Substitutions in a minibinder against a Bacteroidota serine hydrolase domain

The target is a serine hydrolase domain-containing protein from Bacteroidota, and the sequence shown may be just one domain of it.

Target sequence: MKNILCCLYLLLFYPASGQTLKKESIQNKAWTKATRYARQYVDSLQHAQDIPGISVCVGNADNILWAEGFGLADLETHQPVTIHSRFRLGSVSKSLTSFAIGKLIEEKKLDLDIAIQNYVPSFPVKAYPFTARQLATHTSGIRHYRASDPLSCLQRYATVLESLSIFNKDSLLFKPGTAYQYSTYGYSLLSAVIEGASHLDYLTFMKQAVFDPLNMAETCADYSDSIVANRVRFYEHTHGKRVNATQVDNSYKWAGGGMLSTSTDLVRLGREFLHPTLLSQKTLDLLISPQLLLDGTNTHYGMGWRIGTDAQNRRIIHHGGLIDGGRAFLLIYPEHNLVVAILANMSGVTINLPEVETIAHYFFTANR

The starting binder has 69 residues: SKIAEFFAMGMHLDGLDDFMETKMDPKEKKMMQKILKKIPASEDPKELKKKLIKAGLKGDDKFLKKVAK

A model of the two together, with the target as the first chain:
């Protein structure tokens, strides 16, 4: 190999040039004090709950203010969490799917308010027509899990359409628009609508239309049998001990709960609500408009987003995720120019809205 | 109860946040949190999950309260 190529390869292979990998972080001098307090807080959360690994990122419209890994991505190899470690998102995946809906609306390929058979002609006709808007807002009547569904699904589905066989013969739970019931199967069907509207498979469309334009290069499907760079190991507690999490295959729910990401990629998505670059402001406002039921009841849920206020009555846009071996939370303060993403590789840990608000609060009163 | 309703659906982690925030009052949330902490601490988490699902299907709120304490 030529000396010039070695120099270029050293730049490209900087962390891999035979050096032991170290934890990486992103820090901003203007937020040194906020970062120090937030780091102490996240460290305390990790130890209090015996969480193997955590990744956190705080950003604003223009910059990442802080990104850092805590603990271990892999307990067996002692690999540390880095800012490149990929965690299971659970239902934060629905917030990624939201952007695909926005893209298709702006491309004039999706009408939110016509029957979904216009996009998925093979989906059985139900007692009432229902729409992509109603799928995205959990008002369609498409069911969620029930006791007869496998607690940990190991079935691999080759296509979105095949995965619909889990629920496609079931009746609607209610007349569309008359009630709210959270449904991950509703998002599996929504991903079929995305395929019908885009003429691409769901994962290809997400990559081309959402991930690549937003520079979310470390966001992908959690294929159980694929090698995925920097995928963390997944854990749970049993009898007070850490064990490997229950195995699952996420192919039935890519759009609703099956994605991997980094905390920095989630901030790249969330900052779009602070400074739009992919979708127009009008489209973003539509995605976060709380859905009303036909009787006027506010559901406090838009298309892949929860909309409300924090404990201090500040406006927030957010979504959490829970899955075997994963906890995720994405919190956006549009009026305070802030996004917080936090990821953990353990089932059932307590990282909820109050904990993420606490992190955000340190950055309201930064060094400045 | 809303706790029994959740367990009757099979205790899937996916959607738990939503169910607690949209279907449960503060007292029910506290009781659910207590039950959820007992599962990983139990002698046999798989068996406790099965019992909780069965209790949910029957609407057995006495059993659910007993687990919570």
């Amino acid at each position: 190999m030529k000396n010039i190529l070695c120099c270029l390869y050293l730049l490209l292979f900087y962390p891999a040039s035979g050096q032991t990998l170290k934890k990486e972080s992103i820090q901003n001098k203007a937020w040194t004090k906020a970062t120090r307090y937030a780091r102490q807080y996240v460290d305390s959360l990790q130890h209090a709950q015996d969480i193997p690994g955590i990744s956190v990122c705080v950003g604003n419209a223009d910059n990442i203010l802080w990104a850092e890994g805590f603990g271990l991505a892999d307990l067996e190899t002692h690999q540390p969490v880095t800012i490149h470690s990929r965690f299971r998102l659970g239902s934060v995946s629905k917030s990624l799917t939201s952007f695909a809906i926005g893209k298709l609306i702006e491309e004039k390929k999706l009408d939110l308010d016509i029957a979904i058979q216009n996009y998925v002609p093979s989906f059985p006709v139900k007692a009432y027509p229902f729409t992509a808007r109603q799928l995205a807002t959990h008002t369609s009547g498409i069911r969620h899990y029930r006791a007869s569904d496998p607690l940990s699904c190991l079935q691999r589905y080759a296509t979105v359409l095949e995965s619909l066989s889990i629920f496609n013969k079931d009746s609607l739970l209610f007349k569309p628009g008359t009630a709210y019931q959270y449904s991950t199967y509703g998002y599996s069907l929504l991903s079929a609508v995305i395929e019908g509207a885009s003429h691409l498979d769901y994962l290809t469309f997400m990559k081309q239309a959402v991930f690549d334009p937003l520079n979310m290069a470390e966001t992908c499907a959690d294929y159980s049998d694929s090698i995925v760079a920097n995928r963390v190991r997944f854990y749970e507690h049993t009898h007070g001990k850490r064990v490997n999490a229950t195995q699952v295959d996420n192919s039935y729910k890519w759009a609703g709960g099956g994605m991997l990401s980094t905390s920095t990629d989630l901030v790249r998505l969330g900052r779009e609500f602070l400074h739009p670059t992919l979708l127009s402001q009008k489209t973003l406002d539509l995605l976060i408009s709380p859905q009303l039921l036909l009787d006027g009841t506010n559901t406090h849920y838009g298309m892949g987003w929860r909309i409300g206020t924090d404990a201090q009555n500040r406006r927030i846009i957010h979504h959490g995720g829970l899955i075997d071996g994963g906890r995720a939370f994405l919190l956006i303060y549009p009026e305070h120019n802030l996004v917080v993403a936090i990821l953990a590789n353990m089932s059932g840990v307590t990282i909820n809205l109050p904990e993420v608000e606490t992190i955000a609060h340190y950055f309201f009163t930064a060094n400045r | 109860s809303k706790i029994a309703e959740f367990f009757a659906m099979g205790m899937h982690l996916d959607g738990l946040d939503d169910f607690m925030e949209t279907k449960m009052d503060p007292k029910e949330k506290k009781m659910m949190q207590k039950i959820l902490k007992k599962i990983p601490a139990s002698e046999d988490p798989k068996e406790l999950k099965k019992k909780l699902i069965k209790a949910g299907l029957k609407g057995d709120d006495k059993f659910l309260k007993k687990v919570a304490k």

The site is built from helices, strands and loops. It offers positive charge at target Lys94, Lys253, Arg306 and Arg327, aromatic rings at Tyr145, Tyr180 and Tyr182, and nonpolar surface at Leu151, Leu322 and Ile323. The binder presents a loop containing His12, Leu13 and Asp14, followed by a helix bearing Asp17 and Asp18. Farther along, binder residues from Pro40 to Pro45 lie against the target's His237 to His239.

All structures and binding effects here are computed estimates that only experiments could confirm. Each variant is made from, and compared with, the template, meaning the best design so far. Substitutions always refer to the binder.

What does p.Met9Asn + p.Leu57Glu do?

Prediction: The pair is advantageous and becomes the template. In the first helix, Asn9 keeps methionine's backbone hydrogen bond to target Ala147, while Glu57, in the fourth, only grazes that alanine, as leucine did. Binder His12 gains a hydrogen bond to the backbone of target Arg146. Polar side chains may suit these peripheral positions, but neither substitution can be credited alone.

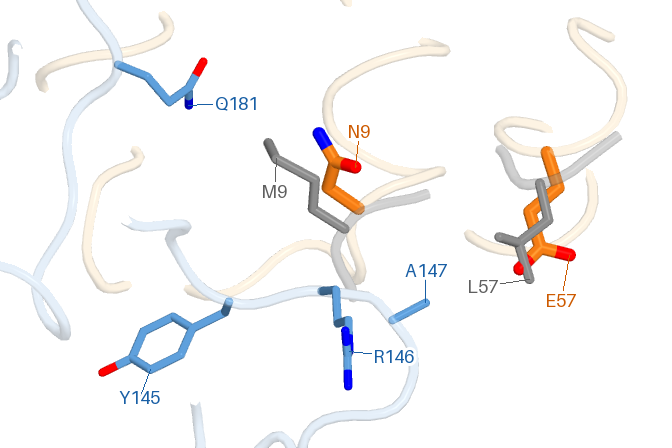
Close-up of p.Met9Asn + p.Leu57Glu near target Tyr145, Arg146 and Ala147, with old side chains gray, new ones orange and target residues blue. These views use one predicted model apiece and draw its polar contacts as dashes; the discussion ignores those that don't recur across predictions.

How does p.His12Tyr + p.Pro40Asp fare?

Prediction: This variant is far less likely to bind, by the model, and cannot be placed reliably. In the template, His12 rests against target Tyr145, Asp149 and Leu151 and bonds to the Arg146 backbone. Pro40, in the third helix, lies on target His237 and makes a backbone hydrogen bond with His239. Either substitution could be responsible.

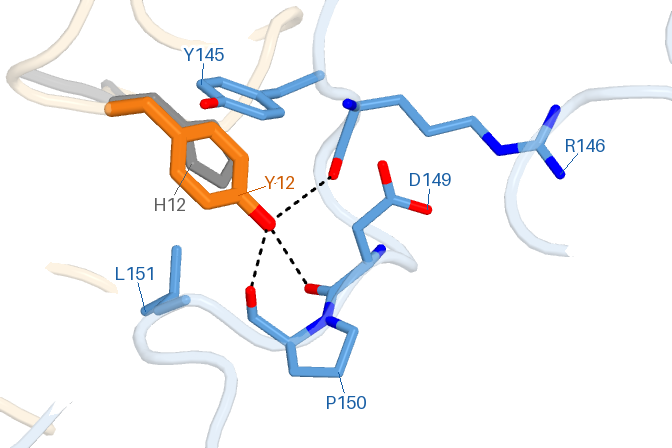
The p.His12Tyr substitution beside target Tyr145, Asp149 and Leu151.

What about p.Pro40Asp + p.Pro45Arg?

Prediction: The pair is tolerated, with no clear gain, so the template stays. Asp40 still lies on target His237 but loses its backbone bond to His239, while binder Ser42 now bonds to that residue backbone to backbone. In the fourth helix, Arg45 trades proline's contact with target Thr238 for a salt bridge to Glu236 and a hydrogen bond to the His237 backbone. Tolerance of Asp40 here points to Tyr12 as the earlier problem.

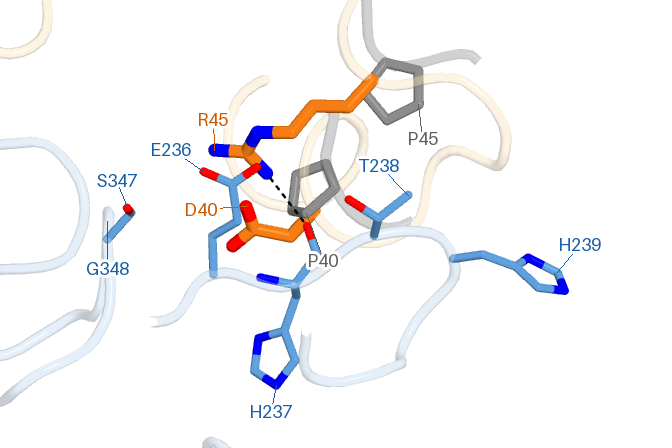
The p.Pro40Asp + p.Pro45Arg pair along target Glu236, His237, Thr238 and His239.

What follows from p.Asp44Asn?

Prediction: It comes out ahead and is carried forward. Asp44, in a loop, only brushed target His239, and Asn44 has no lasting target contact. Elsewhere, binder Lys23 gains a hydrogen bond to the backbone of target Tyr180. Removing a charge beside binder Glu43 may settle the loop, though the local contacts do not explain the gain.

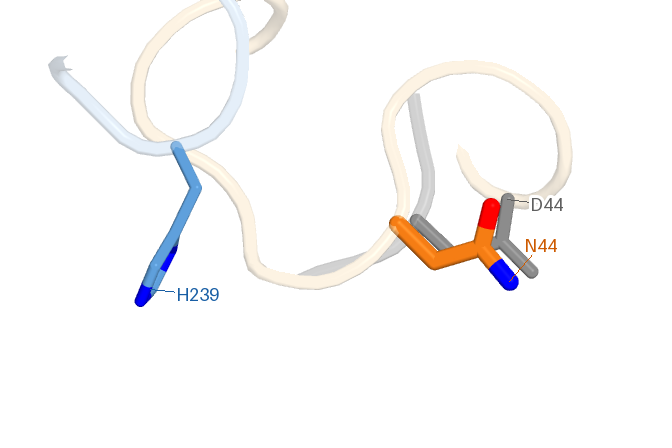
The p.Asp44Asn substitution near target His239.

How does p.His12Tyr + p.Pro40Asp behave with Asn44 present?

Prediction: It is again severely damaging, with no dependable bound arrangement. This template has His12 against target Tyr145, Asp149 and Leu151, and Pro40 bonded through its backbone to target His239 and Gly240. Tyrosine's larger ring may not fit where histidine sits.

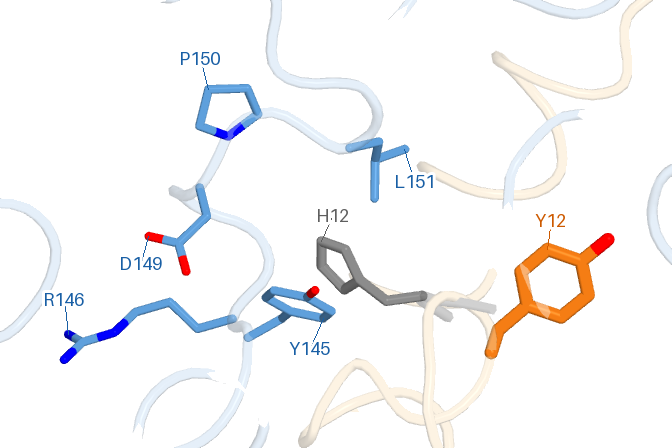
The p.His12Tyr substitution among target Tyr145, Pro150 and Leu151.

What is the effect of p.Asp17Ser + p.Ala41Val?

Prediction: Binding is greatly weakened, and the model finds no convincing placement. Asp17 formed a salt bridge with target Arg327, which short, neutral serine cannot replace. Ala41 made a backbone hydrogen bond to target His239, and branched valine might disturb its helix. Both are plausible causes, and this variant does not separate them.

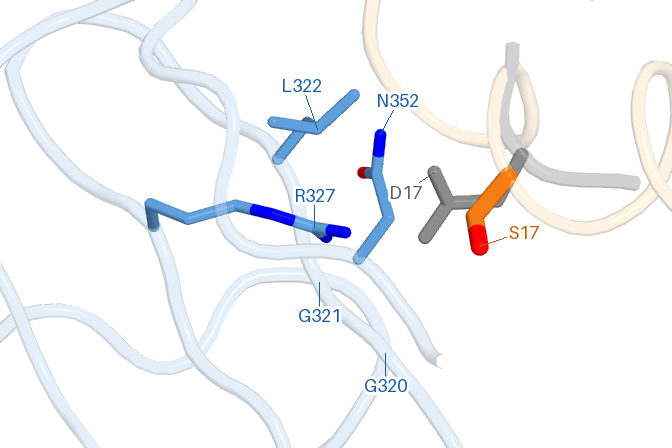
The p.Asp17Ser substitution near target Leu322 and Arg327.

What does p.Pro45Arg do alone?

Prediction: It underperforms in silico and is set aside. Arg45 keeps the contact with target Thr238 and adds a salt bridge to Glu236 and a hydrogen bond to the His237 backbone. These additions do not explain the decline; proline's rigidity near the start of the helix may be worth more than an exposed charge pair.

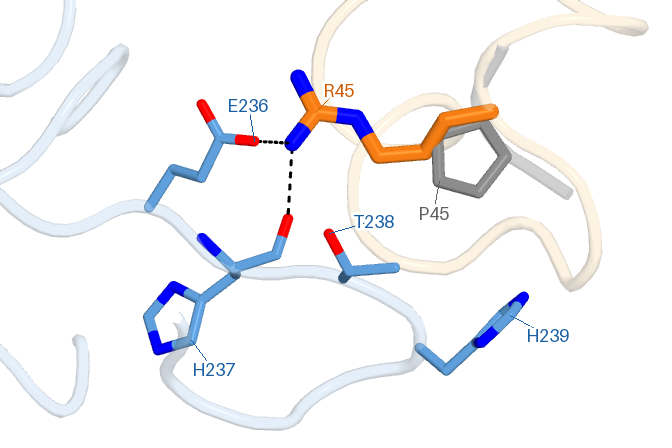
The p.Pro45Arg substitution beside target Glu236, His237 and Thr238.

Where does p.Met11Gly + p.Pro40Asp lead?

Prediction: The combination strengthens binding and becomes the template. Gly11, like methionine, only skims target Leu151, and Asp40 preserves proline's contacts with target His237, His239 and Gly240. Binder Asp17 now rests on target Leu322 and binder Lys49 on Leu151, while binder Lys23 loses its bond to Tyr180. Glycine may let the loop settle differently, but the gain belongs to the pair.

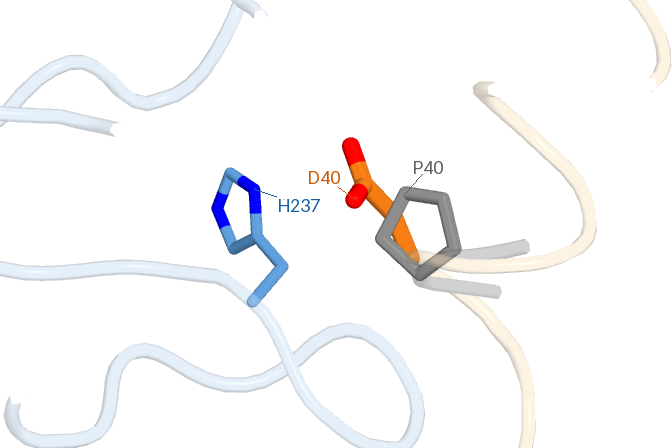
The p.Pro40Asp substitution against target His237.

How does p.Glu43Asp + p.Glu57Pro compare?

Prediction: It falls far behind. Asp43 keeps glutamate's contact with target His239 and adds a hydrogen bond to it. Pro57 loses the light touch on target Ala147, and binder Lys49 leaves Leu151. Proline may distort the fourth helix, which carries Lys49, although its effect is not isolated.

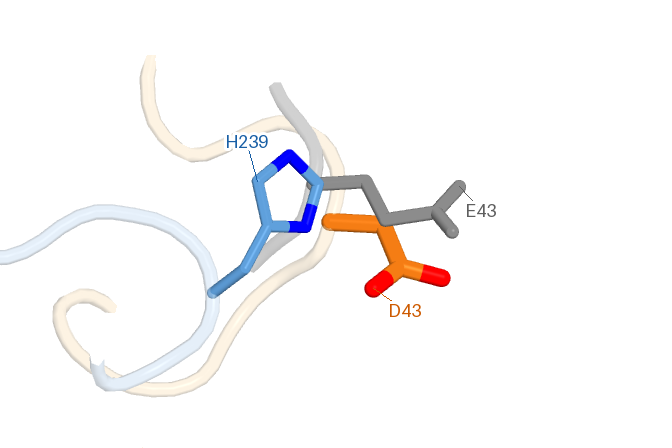
The p.Glu43Asp substitution next to target His239.

What happens with p.His12Leu?

Prediction: This substitution is strongly damaging. Leucine still contacts target Tyr145 and Leu151, but cannot make the hydrogen bond that His12 now gives to the Pro150 backbone. Also lost are binder Asn9's bond to Ala147, Asp14's salt bridge to target Lys253 and Lys49's contact with Leu151. Histidine seems to position its neighbors as well as fill space.

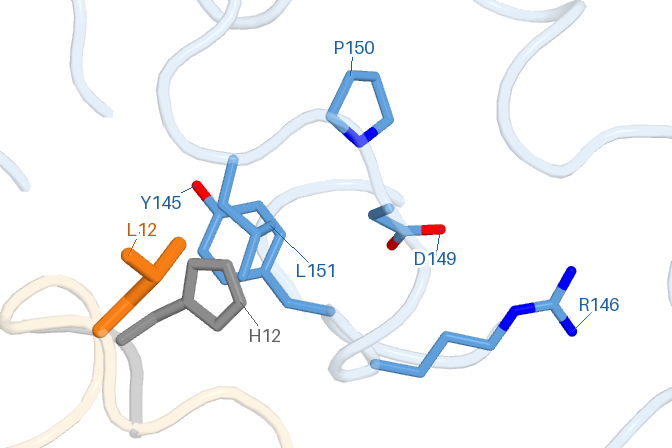
The p.His12Leu substitution beside target Tyr145, Pro150 and Leu151.

And p.His12Thr + p.Glu43Lys?

Prediction: The variant is much less likely to bind, by the model, and its position on the target is unresolved. Threonine is probably too short to reproduce His12's contacts with target Tyr145, Leu151 and Pro150. Lys43 reverses the charge of a loop residue that lay against target His239.

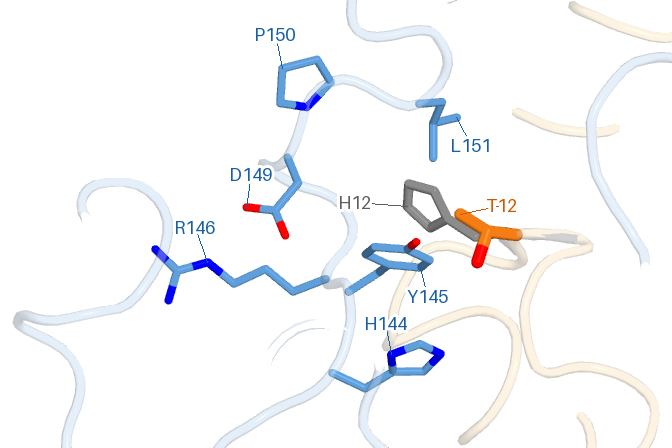
The p.His12Thr substitution near target Tyr145, Pro150 and Leu151.

What comes of p.Asp18Met?

Prediction: It weakens binding sharply, leaving no trustworthy complex. Asp18, in the second helix, sat against target Tyr180, Tyr182 and Arg306, hydrogen bonding to Tyr180 and forming a salt bridge with Arg306. Methionine offers bulk without the carboxylate, suggesting that this site needs polar pairing despite its aromatic walls.

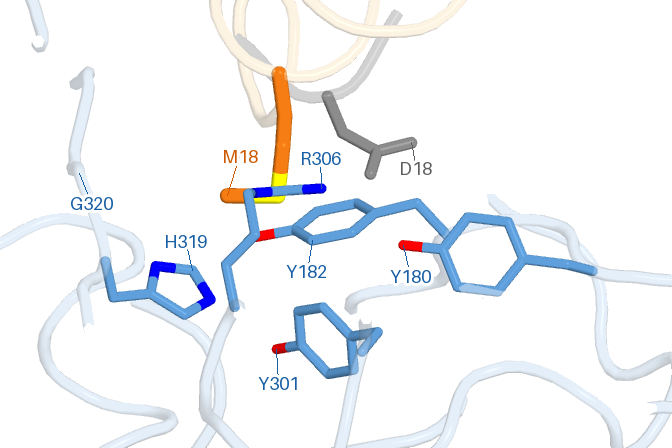
The p.Asp18Met variant laid onto the template's pose, near target Tyr180, Tyr182 and Arg306.

What does p.Glu43Lys do by itself?

Prediction: It is tolerated, finishing about level, and is not adopted. Lysine lies against target His239 as glutamate did, so charge appears to matter little here. This implicates Thr12 in the earlier paired variant.

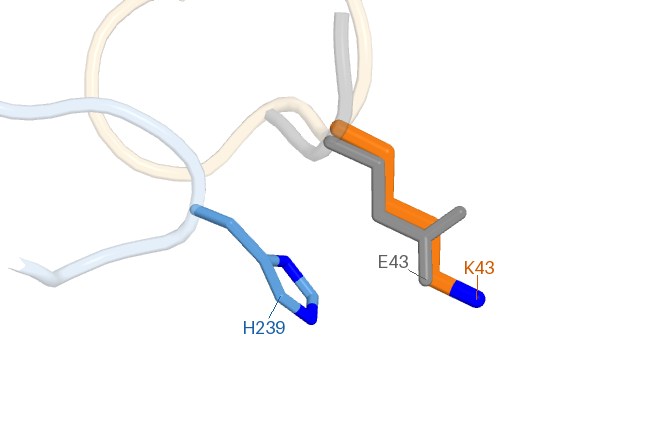
The p.Glu43Lys substitution against target His239.

How does p.Leu13Val perform?

Prediction: It underperforms badly in silico. In the template, Leu13 lightly touches target Leu322, Ile323, Asp324 and Ser347, whereas valine sits more firmly against Leu322 and Ile323. The contacts do not account for the loss. Branching next to the backbone might strain the loop between binder His12 and Asp14.

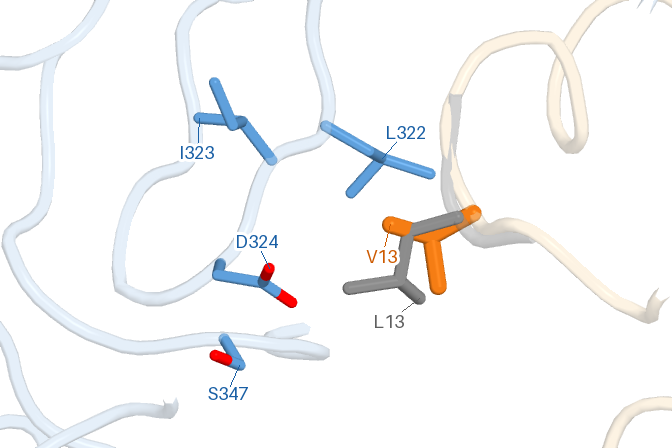
The p.Leu13Val substitution near target Leu322, Ile323, Asp324 and Ser347.

What results from p.Ala8Lys + p.His12Arg?

Prediction: The pair comes out well behind. Lys8, in the first helix, just grazes target Ala147, as alanine did. Arg12 stays against target Tyr145 and Leu151 but lacks the bond to Pro150. Binder Asn9 loses its bond to Ala147, and binder Lys49 leaves Leu151. The resemblance to the Leu12 variant suggests position 12 as the cause, without excluding Lys8.

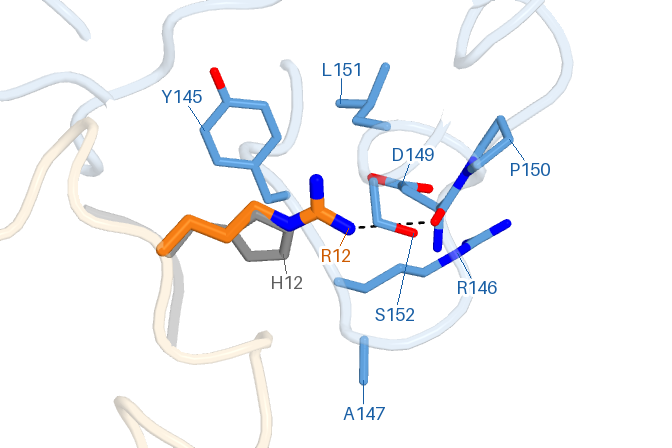
The p.His12Arg substitution beside target Tyr145, Pro150 and Leu151.

The best design carries p.Met9Asn + p.Met11Gly + p.Pro40Asp + p.Asp44Asn + p.Leu57Glu. It comes out far ahead of the start in the prediction, with a confidently modelled interface.

Final sequence: SKIAEFFANGGHLDGLDDFMETKMDPKEKKMMQKILKKIDASENPKELKKKLIKAGEKGDDKFLKKVAK

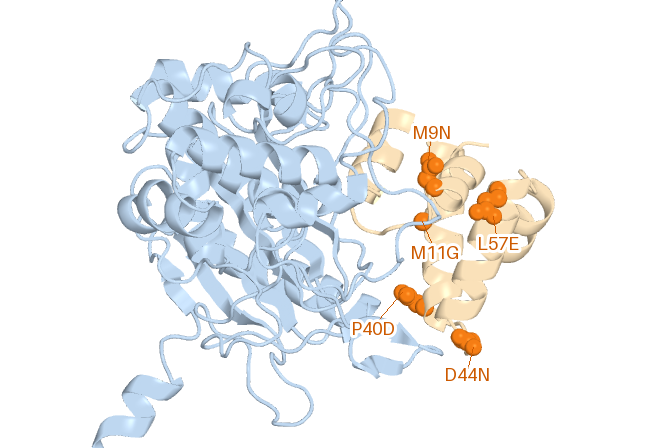
The whole final complex, with the target pale blue, the binder pale orange and side chains that differ from the start as orange spheres.

The predictions favor keeping the binder's central loop and second helix intact. Position 12 appears to need histidine, a compact ring that fits against target Tyr145 and Leu151 while hydrogen bonding to nearby backbone. Position 13 prefers leucine to valine, and position 18 favors an acid facing target Arg306 and Tyr180. Asp17 is worth keeping opposite target Arg327, though it was changed only in a pair. Asp14 was never varied, but its hydrogen bonds to target Ser91, Tyr145 and Thr184 and salt bridges to Lys94 and Lys253 argue for a carboxylate there too.

The modelled gains come from the margins: polar residues at binder positions 9 and 57 together, glycine at 11 with aspartate at 40, and neutral asparagine at 44. The stretch facing target His237 to Gly240 relies largely on backbone bonds and accepts either charge at binder position 43. The predictions advise against replacing His12, removing the central acids, trading Pro45 for arginine and, more tentatively, putting proline at 57. An added hydrogen bond or salt bridge does not by itself make a better predicted binder.